The target is a HEPN AbiU2-like domain-containing protein from Gammaproteobacteria.

Target sequence: MEKKNKLSVDEIVESMLSSVCETSNSERVWRVLIDPVMHLEFKTQFNMYSSFMLTTSRSTFATLLMGLSRISDDQNNSMSIPKLLELAESDSNSVEIEELRHKYSDLNKTWQSLKHIRHNVYAHISANTTEFSAFERAGVTPNDLTEAANVTKEIVLSVYDLLGYDSAPYKNLHVDAKLDLQKLFRNLKAGRDVRLSGA

Starting nanobody (numbered sequentially, without an antibody scheme): QVQLQESGGGLVQPGGSLRLSCAASGSTSSIALIGWYRQAPGKQRELVAAIESDGTTRYADSVKGRFTISRDNAKNTVYLQMNSLKPEDTAVYYCTADSAWQPFDYWGQGTQVTVSS

Modelled complex:
Amino acid sequence: MEKKNKLSVDEIVESMLSSVCETSNSERVWRVLIDPVMHLEFKTQFNMYSSFMLTTSRSTFATLLMGLSRISDDQNNSMSIPKLLELAESDSNSVEIEELRHKYSDLNKTWQSLKHIRHNVYAHISANTTEFSAFERAGVTPNDLTEAANVTKEIVLSVYDLLGYDSAPYKNLHVDAKLDLQKLFRNLKAGRDVRLSGA
Amino acid sequence: QVQLQESGGGLVQPGGSLRLSCAASGSTSSIALIGWYRQAPGKQRELVAAIESDGTTRYADSVKGRFTISRDNAKNTVYLQMNSLKPEDTAVYYCTADSAWQPFDYWGQGTQVTVSS
């Protein structure tokens, strides 16, 4: 039997599910770190710990871009969403698979901009780099990247369900980054207020 | 990559008015929010007013009704109209701009506002 030398569609979808979950969680952390309302409310905490905040923002953004690039790679030897949909399609699910193809193609602007951004640029997208200018020139916003992460996770979960698996554990697996960061900053503010009061 | 230049500070009597300007230049399309912070001697910088890219304005409670933030998109300039000035408004006023893509902000050099008899 040679089947362990080729990945089944079941093995591919499970691997991609892990990847889209990681991408989604990195996106959630990245979005709260760049949120102007969070910056306004917690300006002191952002500035006081700016190296940590910037490094974390850069790392989560890089993970997001690498994850989105991997699943949108149109090379035949990759674990991409177009390839997953091709491998998962059957006579019994053809309508559902075509709906997922439509959701994927609705993001074509984002996929095209990712193709134009070199892989080695992702590794060096730290503060004030020209990489943000490339997204801006393509008309791609942070919200477009959020939508891509959310939609691609939805697509992979839908394929998981269509193959007869239970996606519910993965739907409930997410980071509440905004609430967690608000709690952290409130604790840091309270600790600073105690120190400045002489206690 | 973004430069902020404040102007309009000075000495004014209590009850007087000043208008601060913040001219932004460089890669201004990456900005999500422009605001004014102030720092009085011995105190921390505090928010005064901010304007988001969608036009939403925000004010500190201590300046509501007295200060107005606005912008002229054609000039890439944000204004802070300060009316009914009080001695406690004495501070260095900083223009700041927040990035749309990372938790990085830009600061002007500051302009002194002194409210004194």
């Amino acid at each position: 039997m040679e089947k362990k030398n080729k990945l089944s569609v079941d093995e591919i979808v499970e691997s991609m599910l892990s990847s889209v979950c990681e991408t989604s969680n990195s996106e959630r952390v990245w979005r709260v770190l760049i949120d102007p309302v969070m910056h306004l409310e917690f300006k002191t905490q952002f500035n006081m710990y700016s190296s940590f905040m910037l490094t974390t923002s850069r790392s989560t953004f890089a993970t997001l871009l690498m994850g989105l690039s991997r699943i949108s790679d149109d090379q035949n030897n990759s674990m991409s969403i177009p390839k997953l949909l091709e491998l998962a399609e059957s006579d019994s699910n053809s309508v559902e698979i075509e709906e997922l193809r439509h959701k994927y193609s609705d993001l074509n602007k984002t996929w095209q901009s990712l193709k134009h951004i070199r892989h080695n640029v992702y590794a060096h997208i730290s503060a004030n780099t020209t990489e943000f200018s490339a997204f801006e020139r393509a008309g791609v916003t942070p919200n477009d990247l959020t939508e891509a992460a959310n939609v691609t996770k939805e697509i992979v979960l839908s394929v998981y369900d269509l193959l007869g698996y239970d996606s519910a554990p993965y739907k409930n697996l997410h980071v509440d980054a905004k609430l967690d960061l608000q709690k952290l900053f409130r604790n840091l503010k309270a600790g600073r207020d105690v120190r400045l009061s002489g206690a | 990559q973004v430069q902020l230049q404040e102007s309009g500070g000075g000495l004014v009597q209590p009850g007087g008015s000043l208008r601060l300007s913040c001219a932004a230049s460089g890669s201004t399309s990456s900005i999500a929010l422009i605001g004014w912070y102030r720092q009085a001697p011995g105190k921390q910088r505090e928010l005064v007013a901010a304007i988001e890219s969608d036009g939403t304005t925000r004010y500190a409670d201590s300046v509501k009704g007295r200060f107005t933030i606005s912008r002229d998109n054609a000039k890439n300039t944000v204004y802070l109209q300060m009316n009914s000035l009080k001695p406690e408004d004495t501070a260095v006023y900083y223009c700041t701009a927040d990035s749309a893509w990372q938790p990085f902000d830009y600061w002007g050099q500051g302009t002194q506002v002194t409210v004194s008899s």

All structures and outcomes here were computed, and none was measured.

### Variant 1: S30F

With S30F in CDR1, the nanobody underperformed the starting design in silico. Its Ser30 had only grazed the target's Glu136, and with phenylalanine there the complex could not be modelled reliably. A bulky, nonpolar ring may have been a poor neighbor for that carboxylate. The starting design remained the template, the best design so far and the basis for the next mutation.

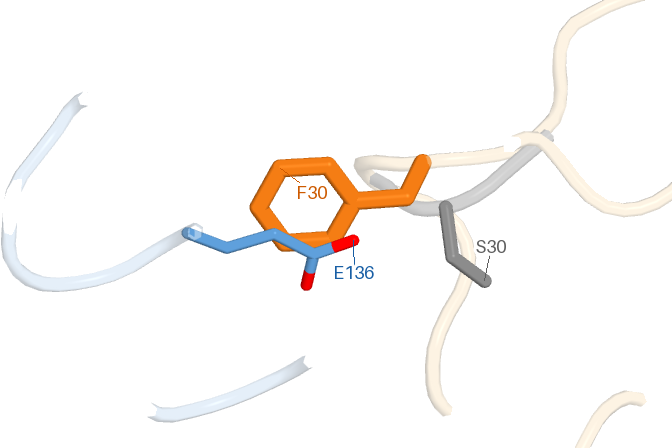
S30F near Glu136, with the variant laid onto the earlier pose, the old side chain in gray, the new one in orange and target residues in blue. Throughout, dashed lines are the polar contacts of just the one model drawn; the text goes by what most predictions agree on, which may be fewer bonds.

### Variant 2: F104Y

F104Y, in CDR3, was predicted to destabilize the complex and was dropped. The binder's Phe104 had made only marginal contact with the target's His39, yet adding a hydroxyl left the binding mode uncertain. So faint a contact did not explain the result.

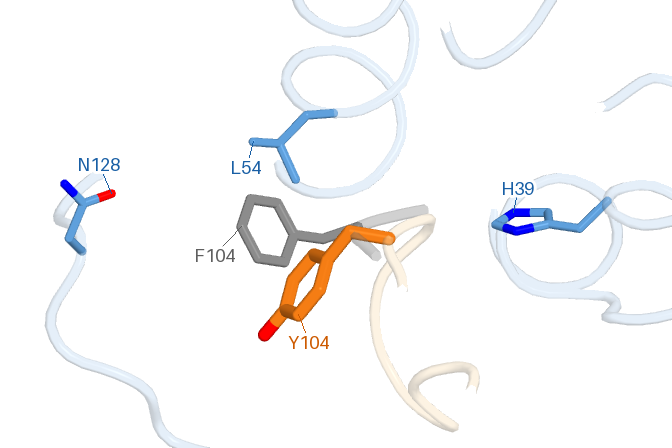
F104Y with target residues His39, Leu54 and Asn128.

### Variant 3: D98L

The CDR3 mutation D98L was expected to give a much stronger binder. Asp98 had formed a salt bridge with the target's Lys43, whereas leucine lay against the target's Pro36 and His39. Elsewhere, the binder's Trp107 gained contact with Lys43, and its Ala32 slipped away from Pro36.

Giving up a salt bridge can pay off, because a carboxylate is costly to strip of water and the binder's Asp105 already offered Lys43 a partner. Leucine probably suited the neighboring proline and histidine rings better. This variant became the template.

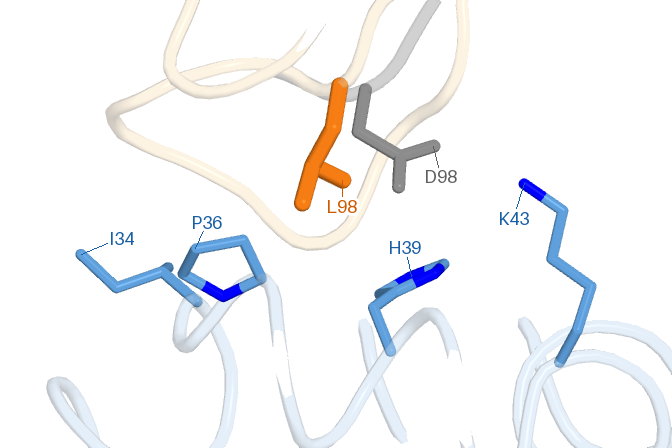
D98L among target residues Ile34, Pro36, His39 and Lys43.

### Variant 4: S27T

S27T left predicted binding about where it was. The binder's Ser27, in CDR1, had just brushed the target's Glu136, and threonine made no consistent contact with the target. The position appeared too peripheral for an extra methyl group to matter, and the template kept serine.

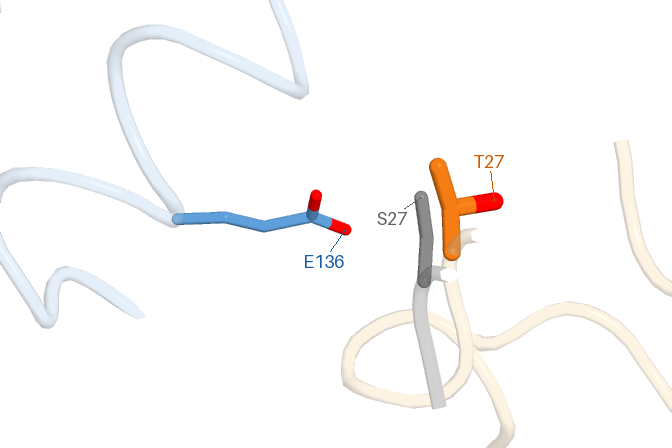
S27T and the target's Glu136.

### Variant 5: A32R and L98F

The combination of A32R in CDR1 and L98F in CDR3 underperformed badly in silico. In the template, Ala32 had been at the fringe of the target's Pro36, while Leu98 rested against Pro36 and His39. The variant yielded no trustworthy arrangement of the two proteins.

Both mutations added bulk beside the same proline, so crowding was a plausible cause, although neither could be blamed individually. Both were discarded.

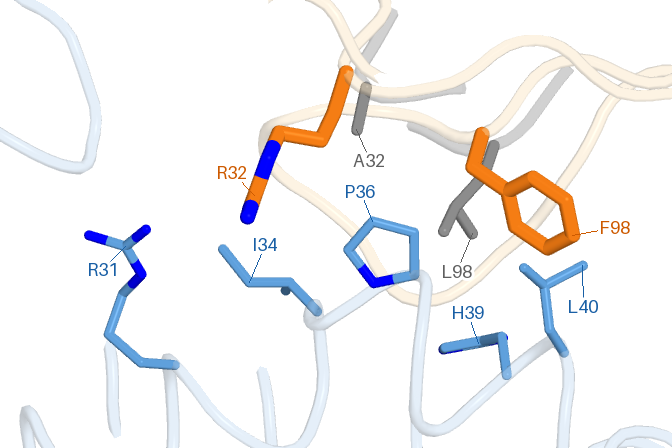
A32R and L98F near target residues Arg31, Ile34, Pro36, His39 and Leu40.

### Variant 6: W101L

W101L was predicted to destabilize the complex severely. The binder's Trp101, in CDR3, had been nestled among the target's Trp30, Phe61, Phe132, Phe135, Val140, Thr141, Pro142 and Leu145. It had also hydrogen-bonded to Glu136 and made a backbone hydrogen bond to Trp30.

With leucine, no dependable pose emerged. Leucine is hydrophobic too, but it lacks the broad, flat indole and its NH donor, and it probably left much of this aromatic pocket empty. Tryptophan stayed.

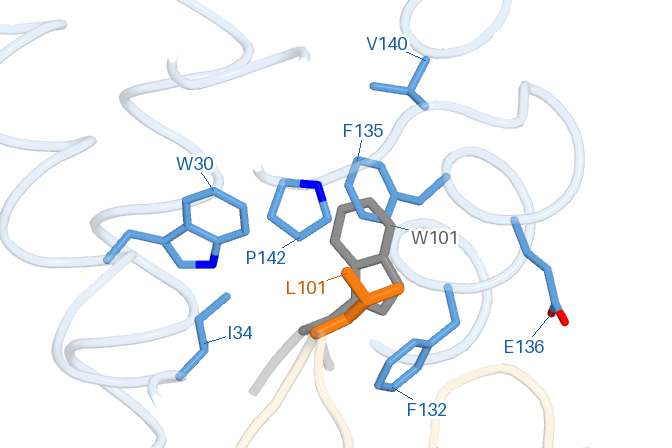
W101L with target residues including Trp30, Phe132, Phe135, Glu136 and Pro142.

### Variant 7: A100Q and Q102E

Together, the CDR3 mutations A100Q and Q102E outperformed the template in silico. Ala100 had hardly reached the target's Ile34 and Pro142, while the longer glutamine settled against Pro142. At binder position 102, glutamate preserved glutamine's contacts with the target's Leu54 and Phe132 and added a salt bridge to the target's Arg58.

Glutamate has nearly the same shape as glutamine, so it could add a complementary charge without sacrificing fit. Either mutation, or both, may have supplied the gain. The pair was carried forward in the new template.

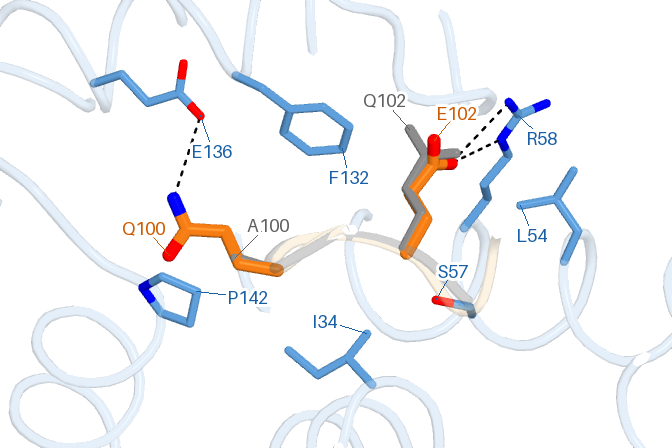
A100Q and Q102E with target residues including Leu54, Arg58, Phe132 and Pro142.

### Variant 8: W101V

The W101V variant was expected to be a far weaker binder and was set aside. The template's Trp101 had still occupied the pocket lined by the target's Trp30, Phe61, Phe132 and Phe135, with its hydrogen bonds intact. With valine, which is even smaller than leucine, the model again found no convincing placement. Hydrophobic character alone did not seem to be enough for this pocket.

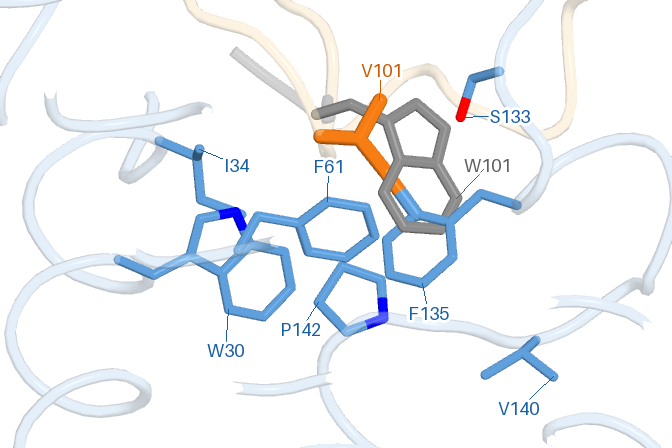
W101V with target residues including Trp30, Phe61, Phe135, Val140 and Pro142.

### Variant 9: D105L

D105L, in CDR3, underperformed in silico. The binder's Asp105 had leaned on the target's His39 and formed a salt bridge with Lys43. Leucine lost the bridge and retained only a glancing contact with His39.

The same substitution had helped at position 98, but there leucine found a surface to cover. Here it gained nothing and probably left Lys43 without an acidic partner, so the template kept Asp105.

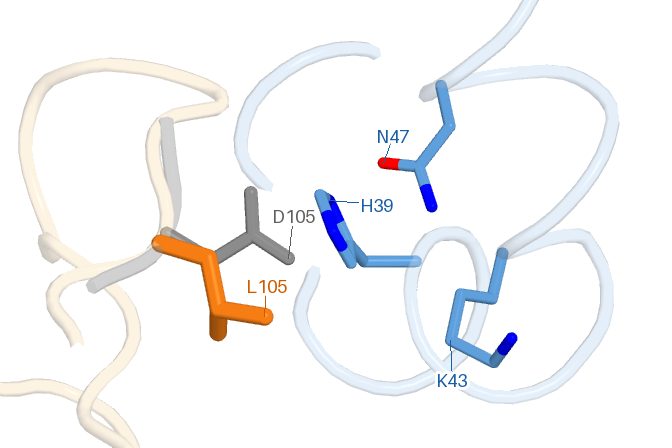
D105L beside target residues His39, Lys43 and Asn47.

### Variant 10: R58M and E102T

Pairing R58M in CDR2 with E102T in CDR3 was predicted to destabilize the complex greatly. The binder's Arg58 had only skimmed the target's Val37 and Leu40, and methionine made fuller contact with Val37. Threonine at 102 still touched the target's Phe132 but lost both Leu54 and the salt bridge to the target's own Arg58. The binder's Leu98 picked up Leu40, while its Trp101 lost the backbone hydrogen bond to Trp30.

These losses pointed toward the short, uncharged threonine, though the variant could not separate the two mutations. Neither was kept.

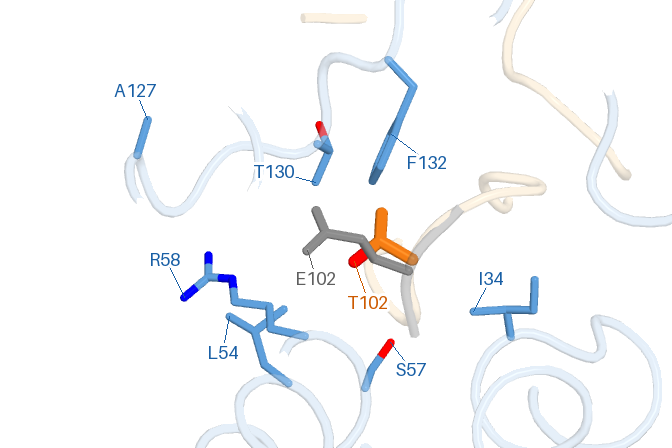
E102T with target residues including Leu54, Ser57, Arg58 and Phe132.

### Variant 11: E52L

E52L, in CDR2, was predicted to stabilize the complex. The binder's Glu52 had hovered at the edge of the target's Pro36 and Val37, whereas leucine sat against Pro36. The target's Leu40 also changed partners, gaining the binder's Arg58 and losing the framework residue Tyr37.

Proline and valine side chains offer a carboxylate neither charge nor hydrogen bonds, so leucine was probably the better match. As at position 98, an acid near Pro36 had given way to an aliphatic group. This variant took over as the template.

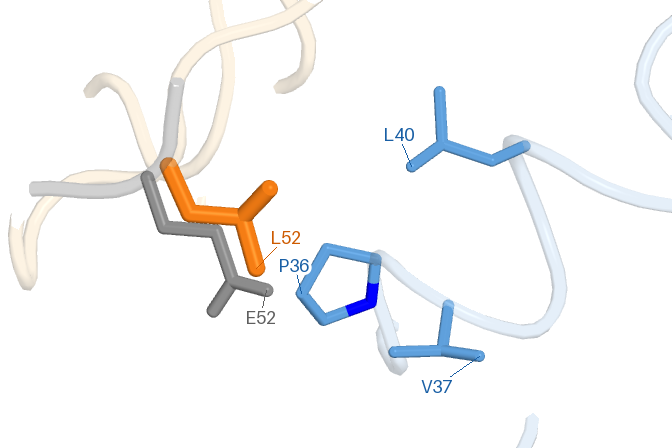
E52L facing target residues Pro36, Val37 and Leu40.

### Variant 12: R58I and D105E

With R58I and D105E, the nanobody performed about as well as the template in silico. Isoleucine at binder position 58 largely gave up arginine's contact with the target's Leu40, and the binder's Ala50 lost that residue too. Glu105 preserved the salt bridge to Lys43, rested on His39 instead of Lys43, and hydrogen-bonded to the target's His39 and Asn47.

The gains and losses may have cancelled, or all may have been minor. The template was unchanged.

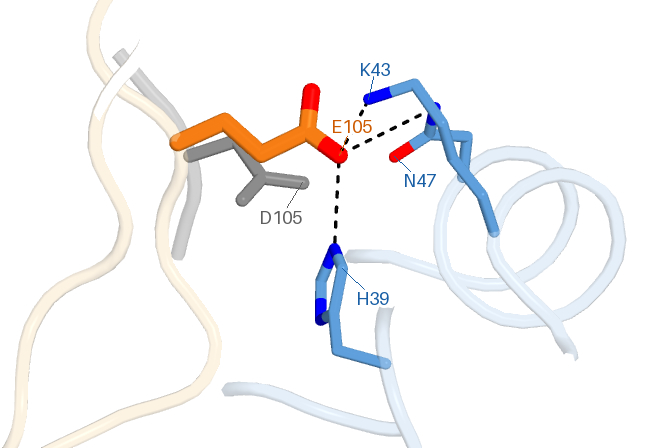
D105E with target residues His39, Lys43 and Asn47.

### Variant 13: D105E

On its own, D105E was predicted to leave the stability of the complex essentially unchanged. Like aspartate, glutamate lay along the target's Lys43 and paired with its charge. It also reached His39, and the binder's Ala32 regained contact with Pro36.

Taken with D105L, this suggested that charge mattered more than length at position 105. It also implied that R58I had made little difference in the previous variant. Asp105 was retained.

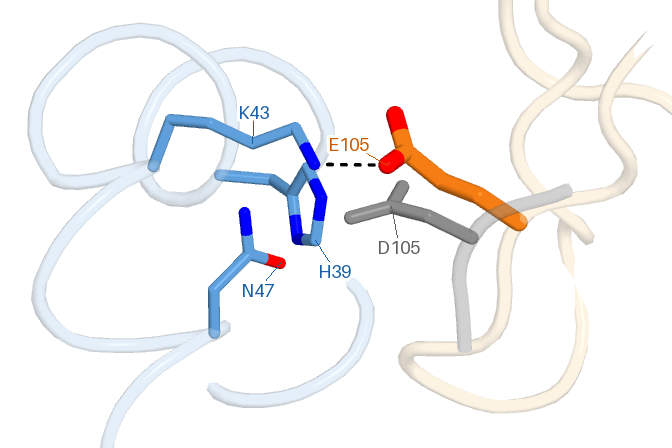
The single mutation D105E near the target's His39, Lys43 and Asn47.

### Variant 14: E102L

A weaker binder was expected from E102L. Leucine maintained glutamate's contacts with the target's Leu54 and Phe132 and also pressed against the target's Ser57 and Arg58, but it could not form the salt bridge.

Broader contact evidently did not make up for the lost charge pair. This fitted the earlier results with glutamine and threonine, and it gave direct support for keeping Glu102.

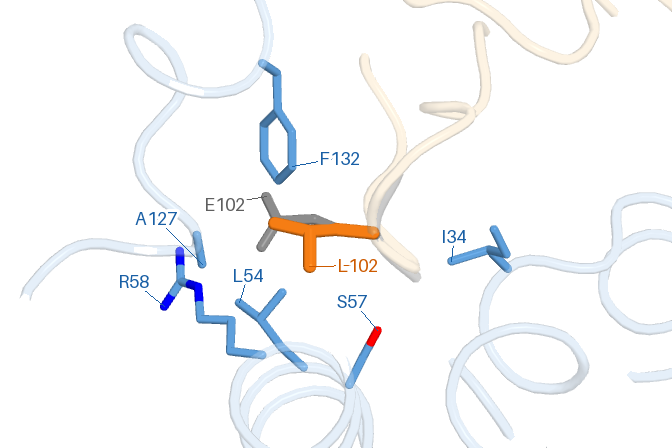
E102L among target residues including Leu54, Ser57, Arg58 and Phe132.

### Variant 15: S30N and Q100M

S30N and Q100M together roughly matched the template in silico. Where the binder's Ser30 had scarcely met the target's Glu136, asparagine lay against it and formed a hydrogen bond. Met100 contacted the target's Pro142 just as glutamine had.

Position 30 seemed to accept a small polar residue more readily than phenylalanine, but a hydrogen bond at the edge of an interface competes with water and often adds little. Neither mutation was adopted.

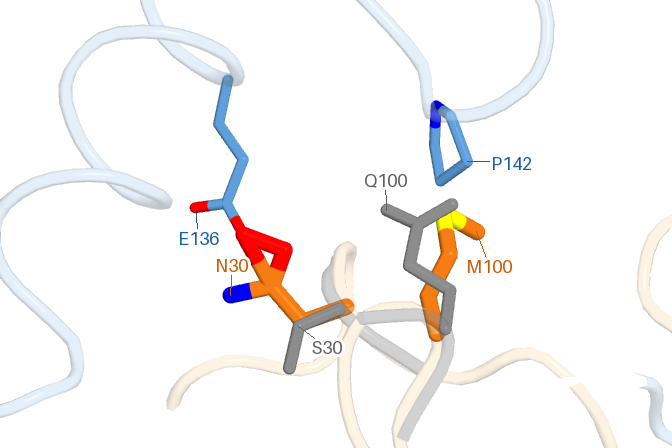
S30N and Q100M with target residues Glu136 and Pro142.

### Variant 16: L98Y

L98Y underperformed the template in silico. Tyrosine kept leucine's contacts with the target's Pro36 and His39, extended to Ile34, and hydrogen-bonded to the backbone of the target's Leu33. The binder's Ala32 also touched Pro36. However, its Leu52 came away from Pro36 and its Arg58 from Leu40.

The larger ring may have gained local contacts by pushing CDR2 off the target, an interpretation consistent with the poor showing of the variant containing L98F. Leu98 stayed.

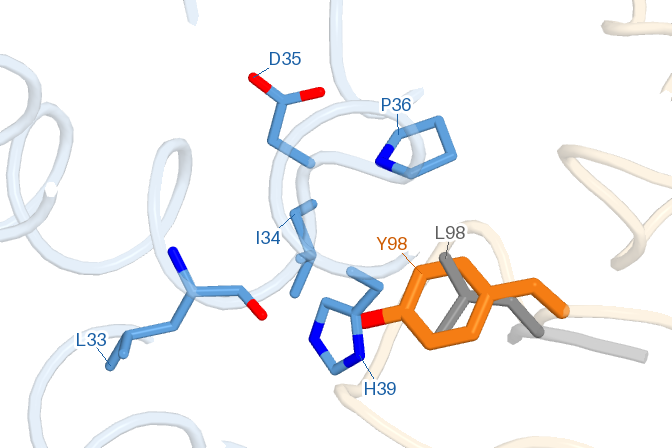
L98Y with target residues Leu33, Ile34, Asp35, Pro36 and His39.

### The overall best design

The best design was variant 11, carrying E52L, D98L, A100Q and Q102E. It was expected to be a much stronger binder than the starting nanobody, and its interface was modelled with confidence.

Final sequence: QVQLQESGGGLVQPGGSLRLSCAASGSTSSIALIGWYRQAPGKQRELVAAILSDGTTRYADSVKGRFTISRDNAKNTVYLQMNSLKPEDTAVYYCTALSQWEPFDYWGQGTQVTVSS

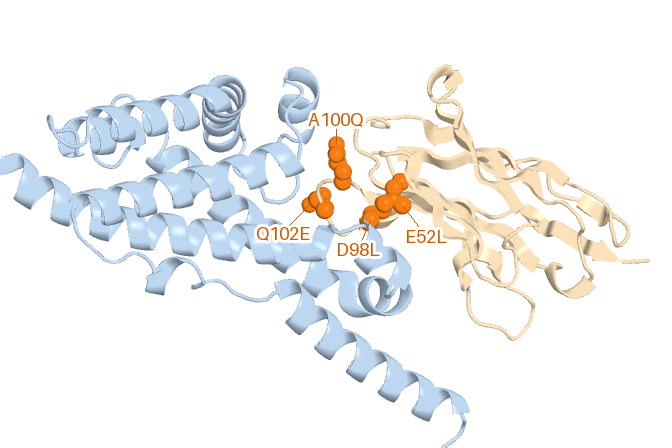
The whole final complex, with the target in pale blue, the binder in pale orange and the side chains that differ from the start as orange spheres.

### What the predictions favor

The predictions favor an interface built around CDR3, with tryptophan at binder position 101 filling the pocket formed by the target's Trp30, Phe61, Phe132, Phe135 and their neighbors. Beside it, the binder's Pro103, which was never varied, covered the target's Leu33, Phe46, Met53, Leu54 and Ser57. Position 100 appeared to accept glutamine or methionine against the target's Pro142.

Acidic side chains are favored at binder positions 102 and 105: glutamate at 102 for the target's Arg58, and aspartate or glutamate at 105 for its Lys43. The target's Pro36 surface instead calls for medium-sized aliphatic residues, with leucine preferred at binder positions 52 and 98.

On this computed evidence, a design should avoid smaller aliphatic residues at 101, uncharged replacements at 102 or 105, acids at 52 or 98, and aromatic bulk at 30 or 98. Phenylalanine is also preferred to tyrosine at 104, for reasons the contacts did not reveal.